# Antibody Fv variants against a Sphingomonadales MPN domain-containing protein

Target, an MPN domain-containing protein from Sphingomonadales (possibly a single domain of it): MRLAIPAGVPTPSTAGTQSGQRNHMHLNAMLLYLREQIFAHGGGNEHLHAIFLDADRGFLADRRIVSGNGTALALRMRALFTMALQIGSRSLIVAHNHPSGDCRPSVHDIAATRRMAAIAAALDIELLDHIIITPDRAYSMRAGGDL

Starting Fv, with heavy (H:) and light (L:) chains each numbered sequentially: VH: EVQLVQSGAEVKKPGASVKVSCKASGYNILKAPIYWVRQAPGQGLEWIGEIIIPFDHRNFNEKFKSRATLTVDTSTSTAYLELSSLRSEDTAVYYCARLGGLDYWGQGTLVTVSS VL: DIQMTQSPSSLSASVGDRVTITCKASQNVYSNLAWFQQKPGKAPKGLIYSASNLQSGVPSRFSGSGSGTDFTLTISSLQPEDFATYYCQQNSFKSATFGQGTKVEIK

All structures and changes in binding described here were predicted by a computational model, not measured.

## 1. H:A32S and L:N53S

The mutant combining H:A32S and L:N53S ranked worse than the starting design, which remained the reference. H:Ala32, in CDR-H1, only grazed the target's helical residues Tyr33, Glu36 and Gln37, and serine did the same, so its hydroxyl brought no evident gain. Position L:53, in CDR-L2, had no lasting contact with either side chain. Elsewhere, H:Arg98 stopped packing against target Glu36. That loss may have contributed, but it could not be assigned to either change.

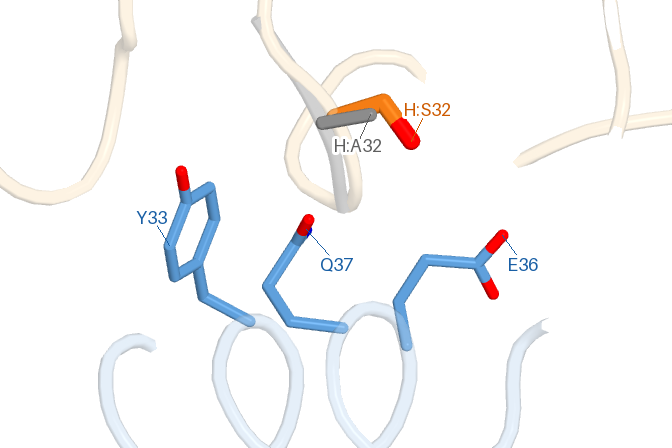
H:A32S beside target Tyr33, Glu36 and Gln37, with the old side chain in gray, the new one in orange and target residues in blue. These views use one predicted model apiece and draw its polar contacts as dashes; the text follows the consensus of the predictions, so the two can differ.

## 2. H:K31E

With H:K31E, the ranking was essentially unchanged, and the reference was kept. H:Lys31, in CDR-H1, had packed against target Glu36 and made a backbone hydrogen bond to Gln37. Glutamate preserved both and added contact with target Leu32, while placing its negative charge close to that of Glu36. The hydrogen bond from L:Tyr49 to target His41 also disappeared. Gains and losses may have cancelled, and a backbone bond can survive even a reversal of side-chain charge.

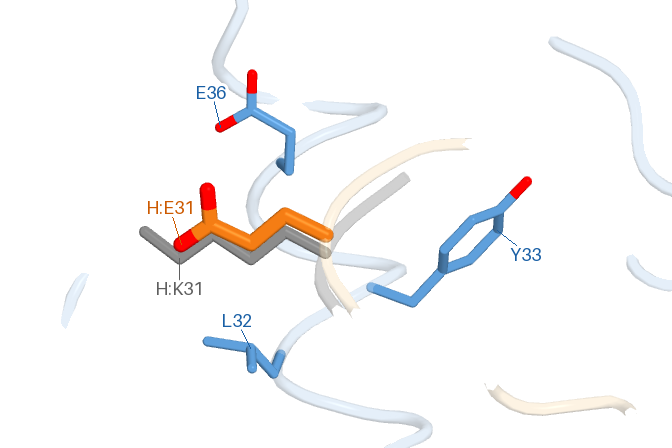
H:K31E with target Leu32, Tyr33 and Glu36.

## 3. H:F55Y

H:F55Y had a strongly negative predicted effect and was dropped. In the reference, H:Phe55 of CDR-H2 nestled among target Pro12, Tyr33, Ile51 and Phe59, a largely hydrophobic group. The model could not place the mutant on the target reliably, so there were no new contacts to compare. Tyrosine adds only a hydroxyl, but that group needs room and a hydrogen-bonding partner, which this site may not have offered.

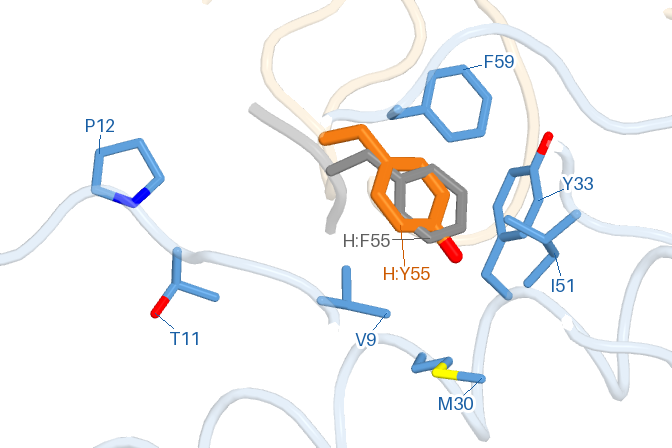
H:F55Y with target residues including Pro12, Tyr33, Ile51 and Phe59.

## 4. H:R58Y and H:L102F

Together, H:R58Y and H:L102F were inferior to the reference by the score, and neither was kept. Position H:58, in CDR-H2, made no consistent contact as arginine or tyrosine. H:Leu102, in CDR-H3, had brushed target Glu36 and Ala40, whereas phenylalanine lost even that light contact. The larger rings thus added no packing, though so small a difference in contacts did little to explain the decline.

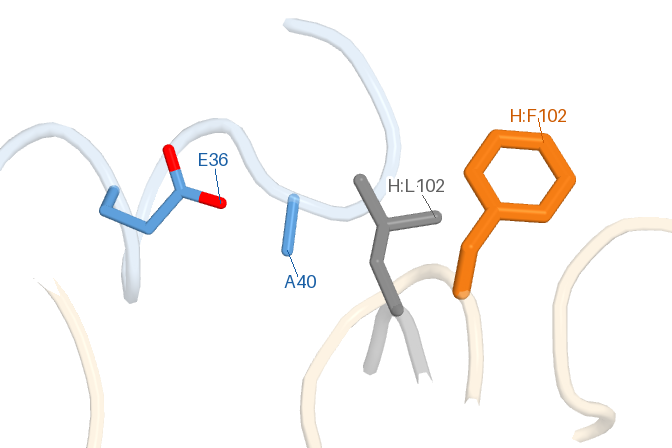
H:L102F near target Glu36 and Ala40.

## 5. H:F55L

The H:F55L mutant ranked far worse and was set aside. No trustworthy binding arrangement emerged once leucine replaced the ring that had lain against target Pro12, Tyr33, Ile51 and Phe59. Leucine is hydrophobic, but smaller than phenylalanine and branched rather than flat. Read alongside the tyrosine result, this suggested that the site needed the size and shape of an aromatic ring without a polar tip.

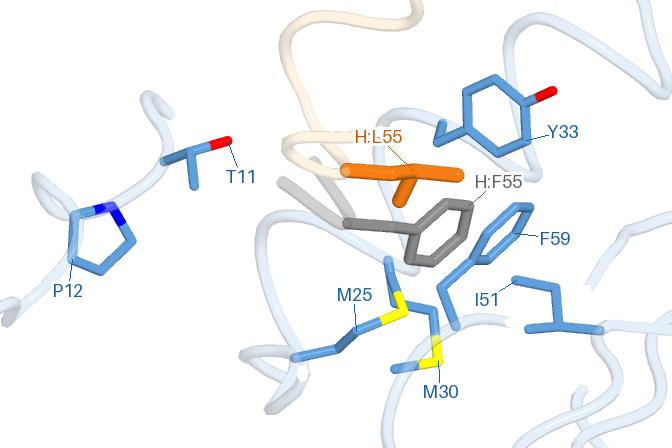
H:F55L among target residues including Pro12, Tyr33, Ile51 and Phe59.

## 6. H:N28G and L:N32L

The predicted effect of H:N28G with L:N32L was about neutral, leaving the reference in place. Glycine removed the faint contact between H:Asn28 of CDR-H1 and target Leu32. In CDR-L1, L:Asn32 had packed against and hydrogen-bonded to target Arg63, on a strand. Leucine, whose side chain cannot hydrogen-bond, lay against the neighboring Arg64 instead.

The Fv also shifted. L:Tyr30 gained contact with target Ala79 and L:Phe93 made a backbone hydrogen bond to Arg63, while H:Pro54 left Ala29 and L:Tyr49 lost its bond to His41. The rearrangement appeared to trade contacts for others of similar value.

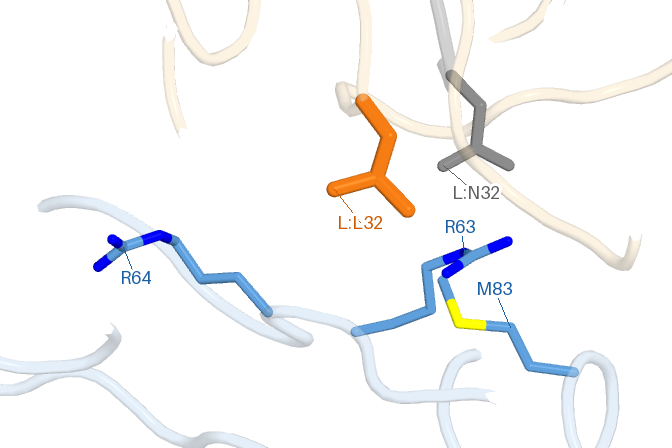
L:N32L with target Arg63, Arg64 and Met83.

## 7. H:P54V

H:P54V ranked better, and this mutant became the reference. H:Pro54, next to H:Phe55 in CDR-H2, had rested on Ala29 and Tyr33 of the target helix. Valine kept the same partners, and H:Asn28 now packed against target Leu32. Valine offers a compact hydrophobic side chain without proline's ring constraint on the backbone, so it may have let the loop settle more comfortably against the helix.

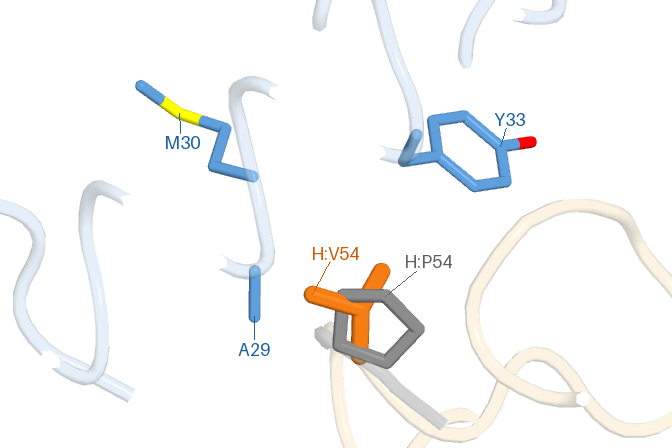
H:P54V against target Ala29, Met30 and Tyr33.

## 8. H:K31E and L:S31D

The pair H:K31E and L:S31D was superior by the score, and both changes entered the reference. In the valine-bearing design, H:Lys31 had packed against target Leu32 and Glu36, with a salt bridge to Glu36 and a backbone hydrogen bond to Gln37. Glutamate retained the packing and the backbone bond but replaced the salt bridge with a close approach of like charges. Position L:31, in CDR-L1, had no steady partner before or after.

These contacts did not explain the gain. Added negative charge on CDR-L1 might have favored the nearby target arginines at a distance. H:K31E alone had been neutral, but in a different background, so the credit remained uncertain.

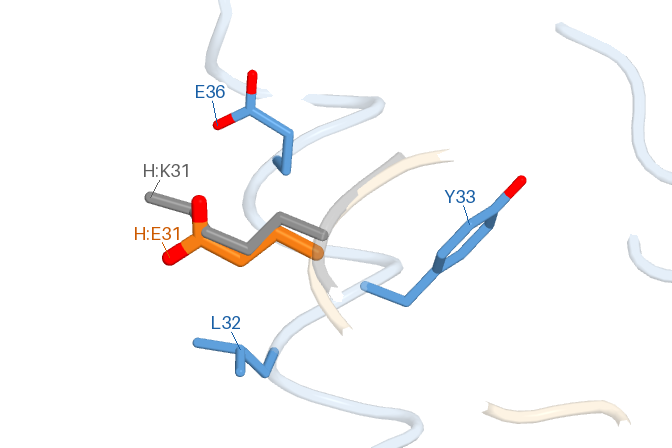
H:K31E alongside target Leu32, Tyr33 and Glu36.

## 9. H:A32L and L:N32D

Introducing H:A32L with L:N32D gave a large negative predicted effect, and the reference stood. H:Ala32 had lightly touched target Tyr33 and Gln37, and L:Asn32 had packed against target Arg63. The mutant yielded no dependable model of the complex. Leucine might have crowded CDR-H1, whereas an aspartate near arginine seemed chemically reasonable, but this pair could not separate their effects.

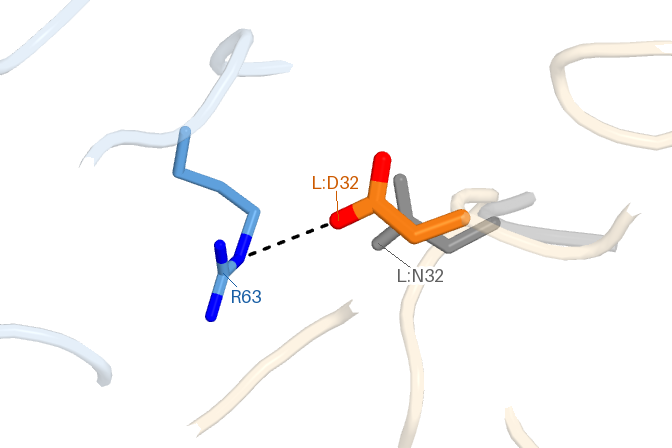
L:N32D near target Arg63.

## 10. H:A32M and H:F55Y

A mutant carrying H:A32M and H:F55Y ranked far below the reference and was not carried forward. Methionine reached target Glu36, where alanine had only skimmed Tyr33 and Gln37. H:Phe55 had packed against target Met30, Tyr33, Ile51 and Phe59. Tyrosine kept the aromatic partners and picked up Met25, but lost Met30 and Ile51, as though the hydroxyl prevented the ring from seating in the same way. This agreed with the result for H:F55Y alone, although methionine may have added a cost.

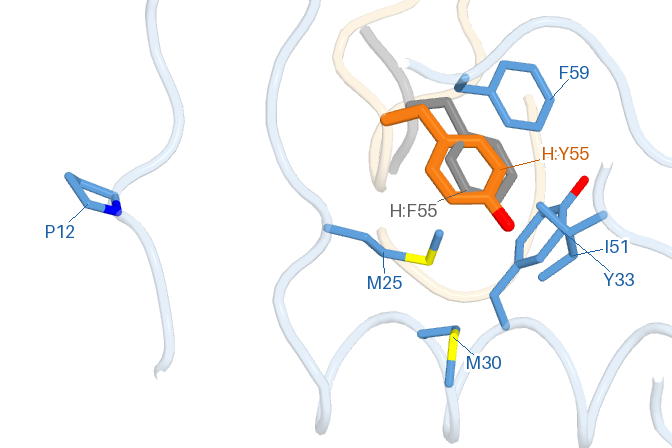
H:F55Y with target residues including Met25, Met30, Tyr33, Ile51 and Phe59.

## 11. H:G101S

By the score, H:G101S was inferior, so glycine stayed. H:Gly101, in CDR-H3, had made only glancing contact with the target's loop residues Ala40 and His41. Serine packed against both, so the extra contact did not account for the result. Glycine can adopt backbone angles that are costly for other residues, and this short loop may have relied on that freedom.

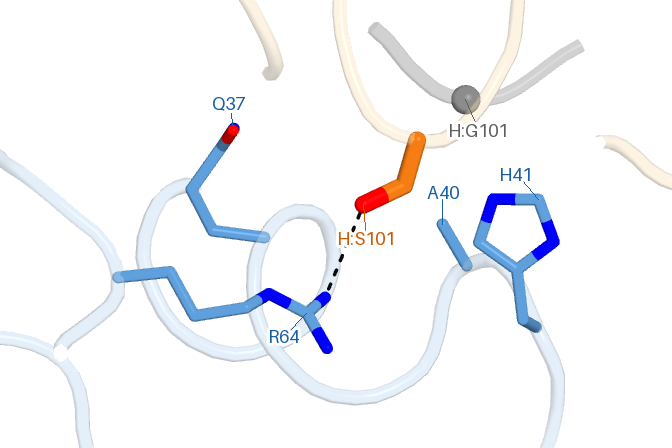
H:G101S with target Gln37, Ala40, His41 and Arg64.

## 12. H:P33L and H:G101E

The combination of H:P33L and H:G101E ranked much worse and was discarded. H:Pro33, in CDR-H1, had packed against target Tyr33, which leucine scarcely reached. H:Glu101 went well beyond glycine's light touch, packing against target His41, making a backbone hydrogen bond to it and forming a salt bridge with Arg64.

The Fv moved, bringing H:Leu102 onto target Ala40 but taking H:Asn28 off Leu32 and H:Phe55 off Ile51. The new polar contacts apparently could not make up for poorer hydrophobic packing or the loss of glycine, though neither change was isolated here.

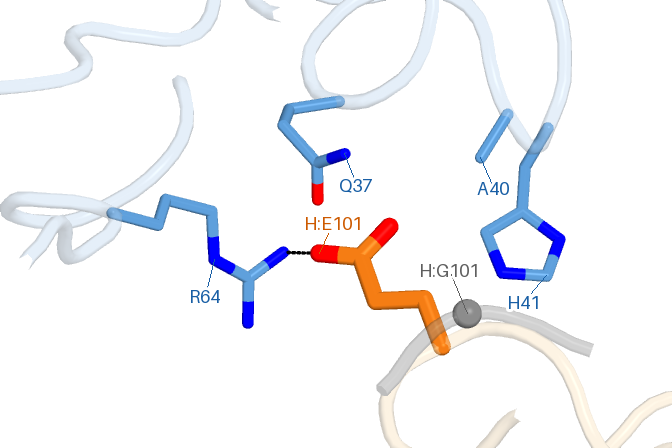
H:G101E with target Gln37, Ala40, His41 and Arg64, the old binder laid onto the new pose.

## 13. H:N28Q and L:S50T

For H:N28Q with L:S50T, the predicted effect was negative, and the reference was retained. H:Asn28 had packed against target Leu32, but the longer glutamine held no stable contact, and H:Glu31 lost Leu32 as well. In CDR-L2, serine and threonine at L:50 both just brushed target Arg64. Weaker coverage of Leu32 was a plausible cause, although mutant 6 had lost a fainter contact there without a net penalty.

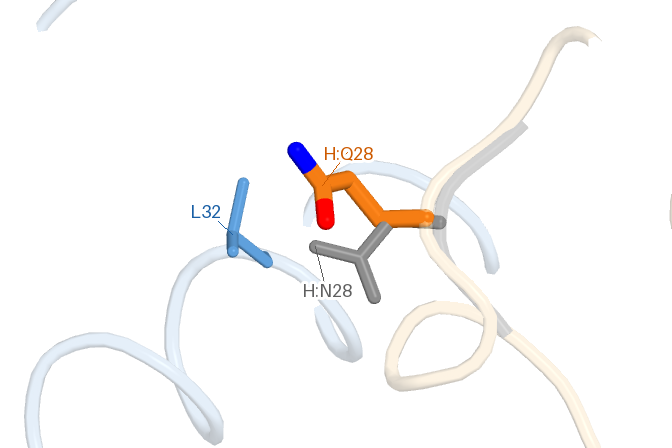
H:N28Q beside target Leu32.

## 14. L:Y30D and L:N32D

With L:Y30D and L:N32D, the design ranked better and became the new reference. L:Tyr30 had packed against target Met83, and L:Asn32 against Arg63. L:Asp30 instead formed a salt bridge with target Arg63 and touched Val66, while L:Asp32 formed one with Arg64. Together with L:Asp31, they made an acidic stretch of CDR-L1 facing a basic strand.

The Fv shifted, costing H:Glu31 its packing on target Glu36 and its backbone bond to Gln37, and L:Tyr49 its bond to His41. Charge pairing probably outweighed these losses. L:N32D was therefore acceptable in this setting, which cast suspicion on H:A32L in mutant 9 without proving it responsible.

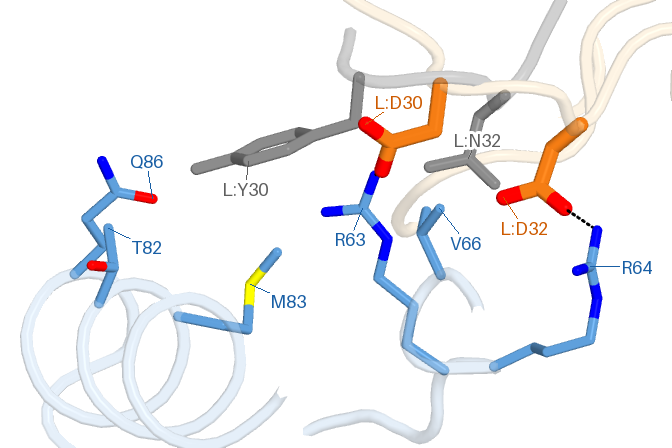
L:Y30D and L:N32D with target residues including Arg63, Arg64, Val66 and Met83.

## The resulting design and the target's preferences

Mutant 14 was the best design overall. It carried H:K31E, H:P54V, L:Y30D, L:S31D and L:N32D, ranked far better than the start and had a confidently predicted interface.

Final sequence: VH: EVQLVQSGAEVKKPGASVKVSCKASGYNILEAPIYWVRQAPGQGLEWIGEIIIVFDHRNFNEKFKSRATLTVDTSTSTAYLELSSLRSEDTAVYYCARLGGLDYWGQGTLVTVSS VL: DIQMTQSPSSLSASVGDRVTITCKASQNVDDDLAWFQQKPGKAPKGLIYSASNLQSGVPSRFSGSGSGTDFTLTISSLQPEDFATYYCQQNSFKSATFGQGTKVEIK

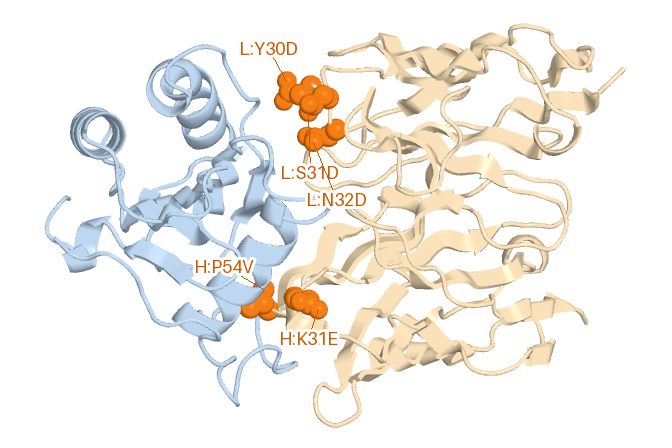
The whole final complex, with the target in pale blue, the binder in pale orange and side chains that differ from the start as orange spheres.

The predictions favored hydrophobic heavy-chain packing around target Tyr33, Ile51 and Phe59. Phenylalanine at H:55 was the clearest requirement, since both tyrosine and leucine ranked far worse. Valine was preferred to proline at H:54, against target Ala29 and Tyr33, with H:Pro33, H:Ile52 and H:His57 completing the patch. Along the helix, H:Asn28 and H:Glu31 covered target Leu32, and H:Arg98 supplied a positive partner for Glu36.

On the light chain, the predictions favored acidic side chains facing the target's arginines. L:Asp30 paired with Arg63, and L:Asp31 and L:Asp32 with Arg64, supported by hydrogen bonds from L:Ser92 and L:Ser50, respectively. L:Phe93 provided an aromatic surface for target Ala61, Met83 and Ile87, while L:Tyr49 and H:Leu102 packed against His41.

The predictions argued against replacing H:Phe55 or H:Gly101, whose backbone hydrogen-bonded to target His41 in the final model. Larger residues at H:32 and leucine at H:33 were also disfavored, though tested only alongside other changes. Overall, the favored binder kept its close hydrophobic fit around target Tyr33 and Phe59 while presenting negative charge to Arg63 and Arg64.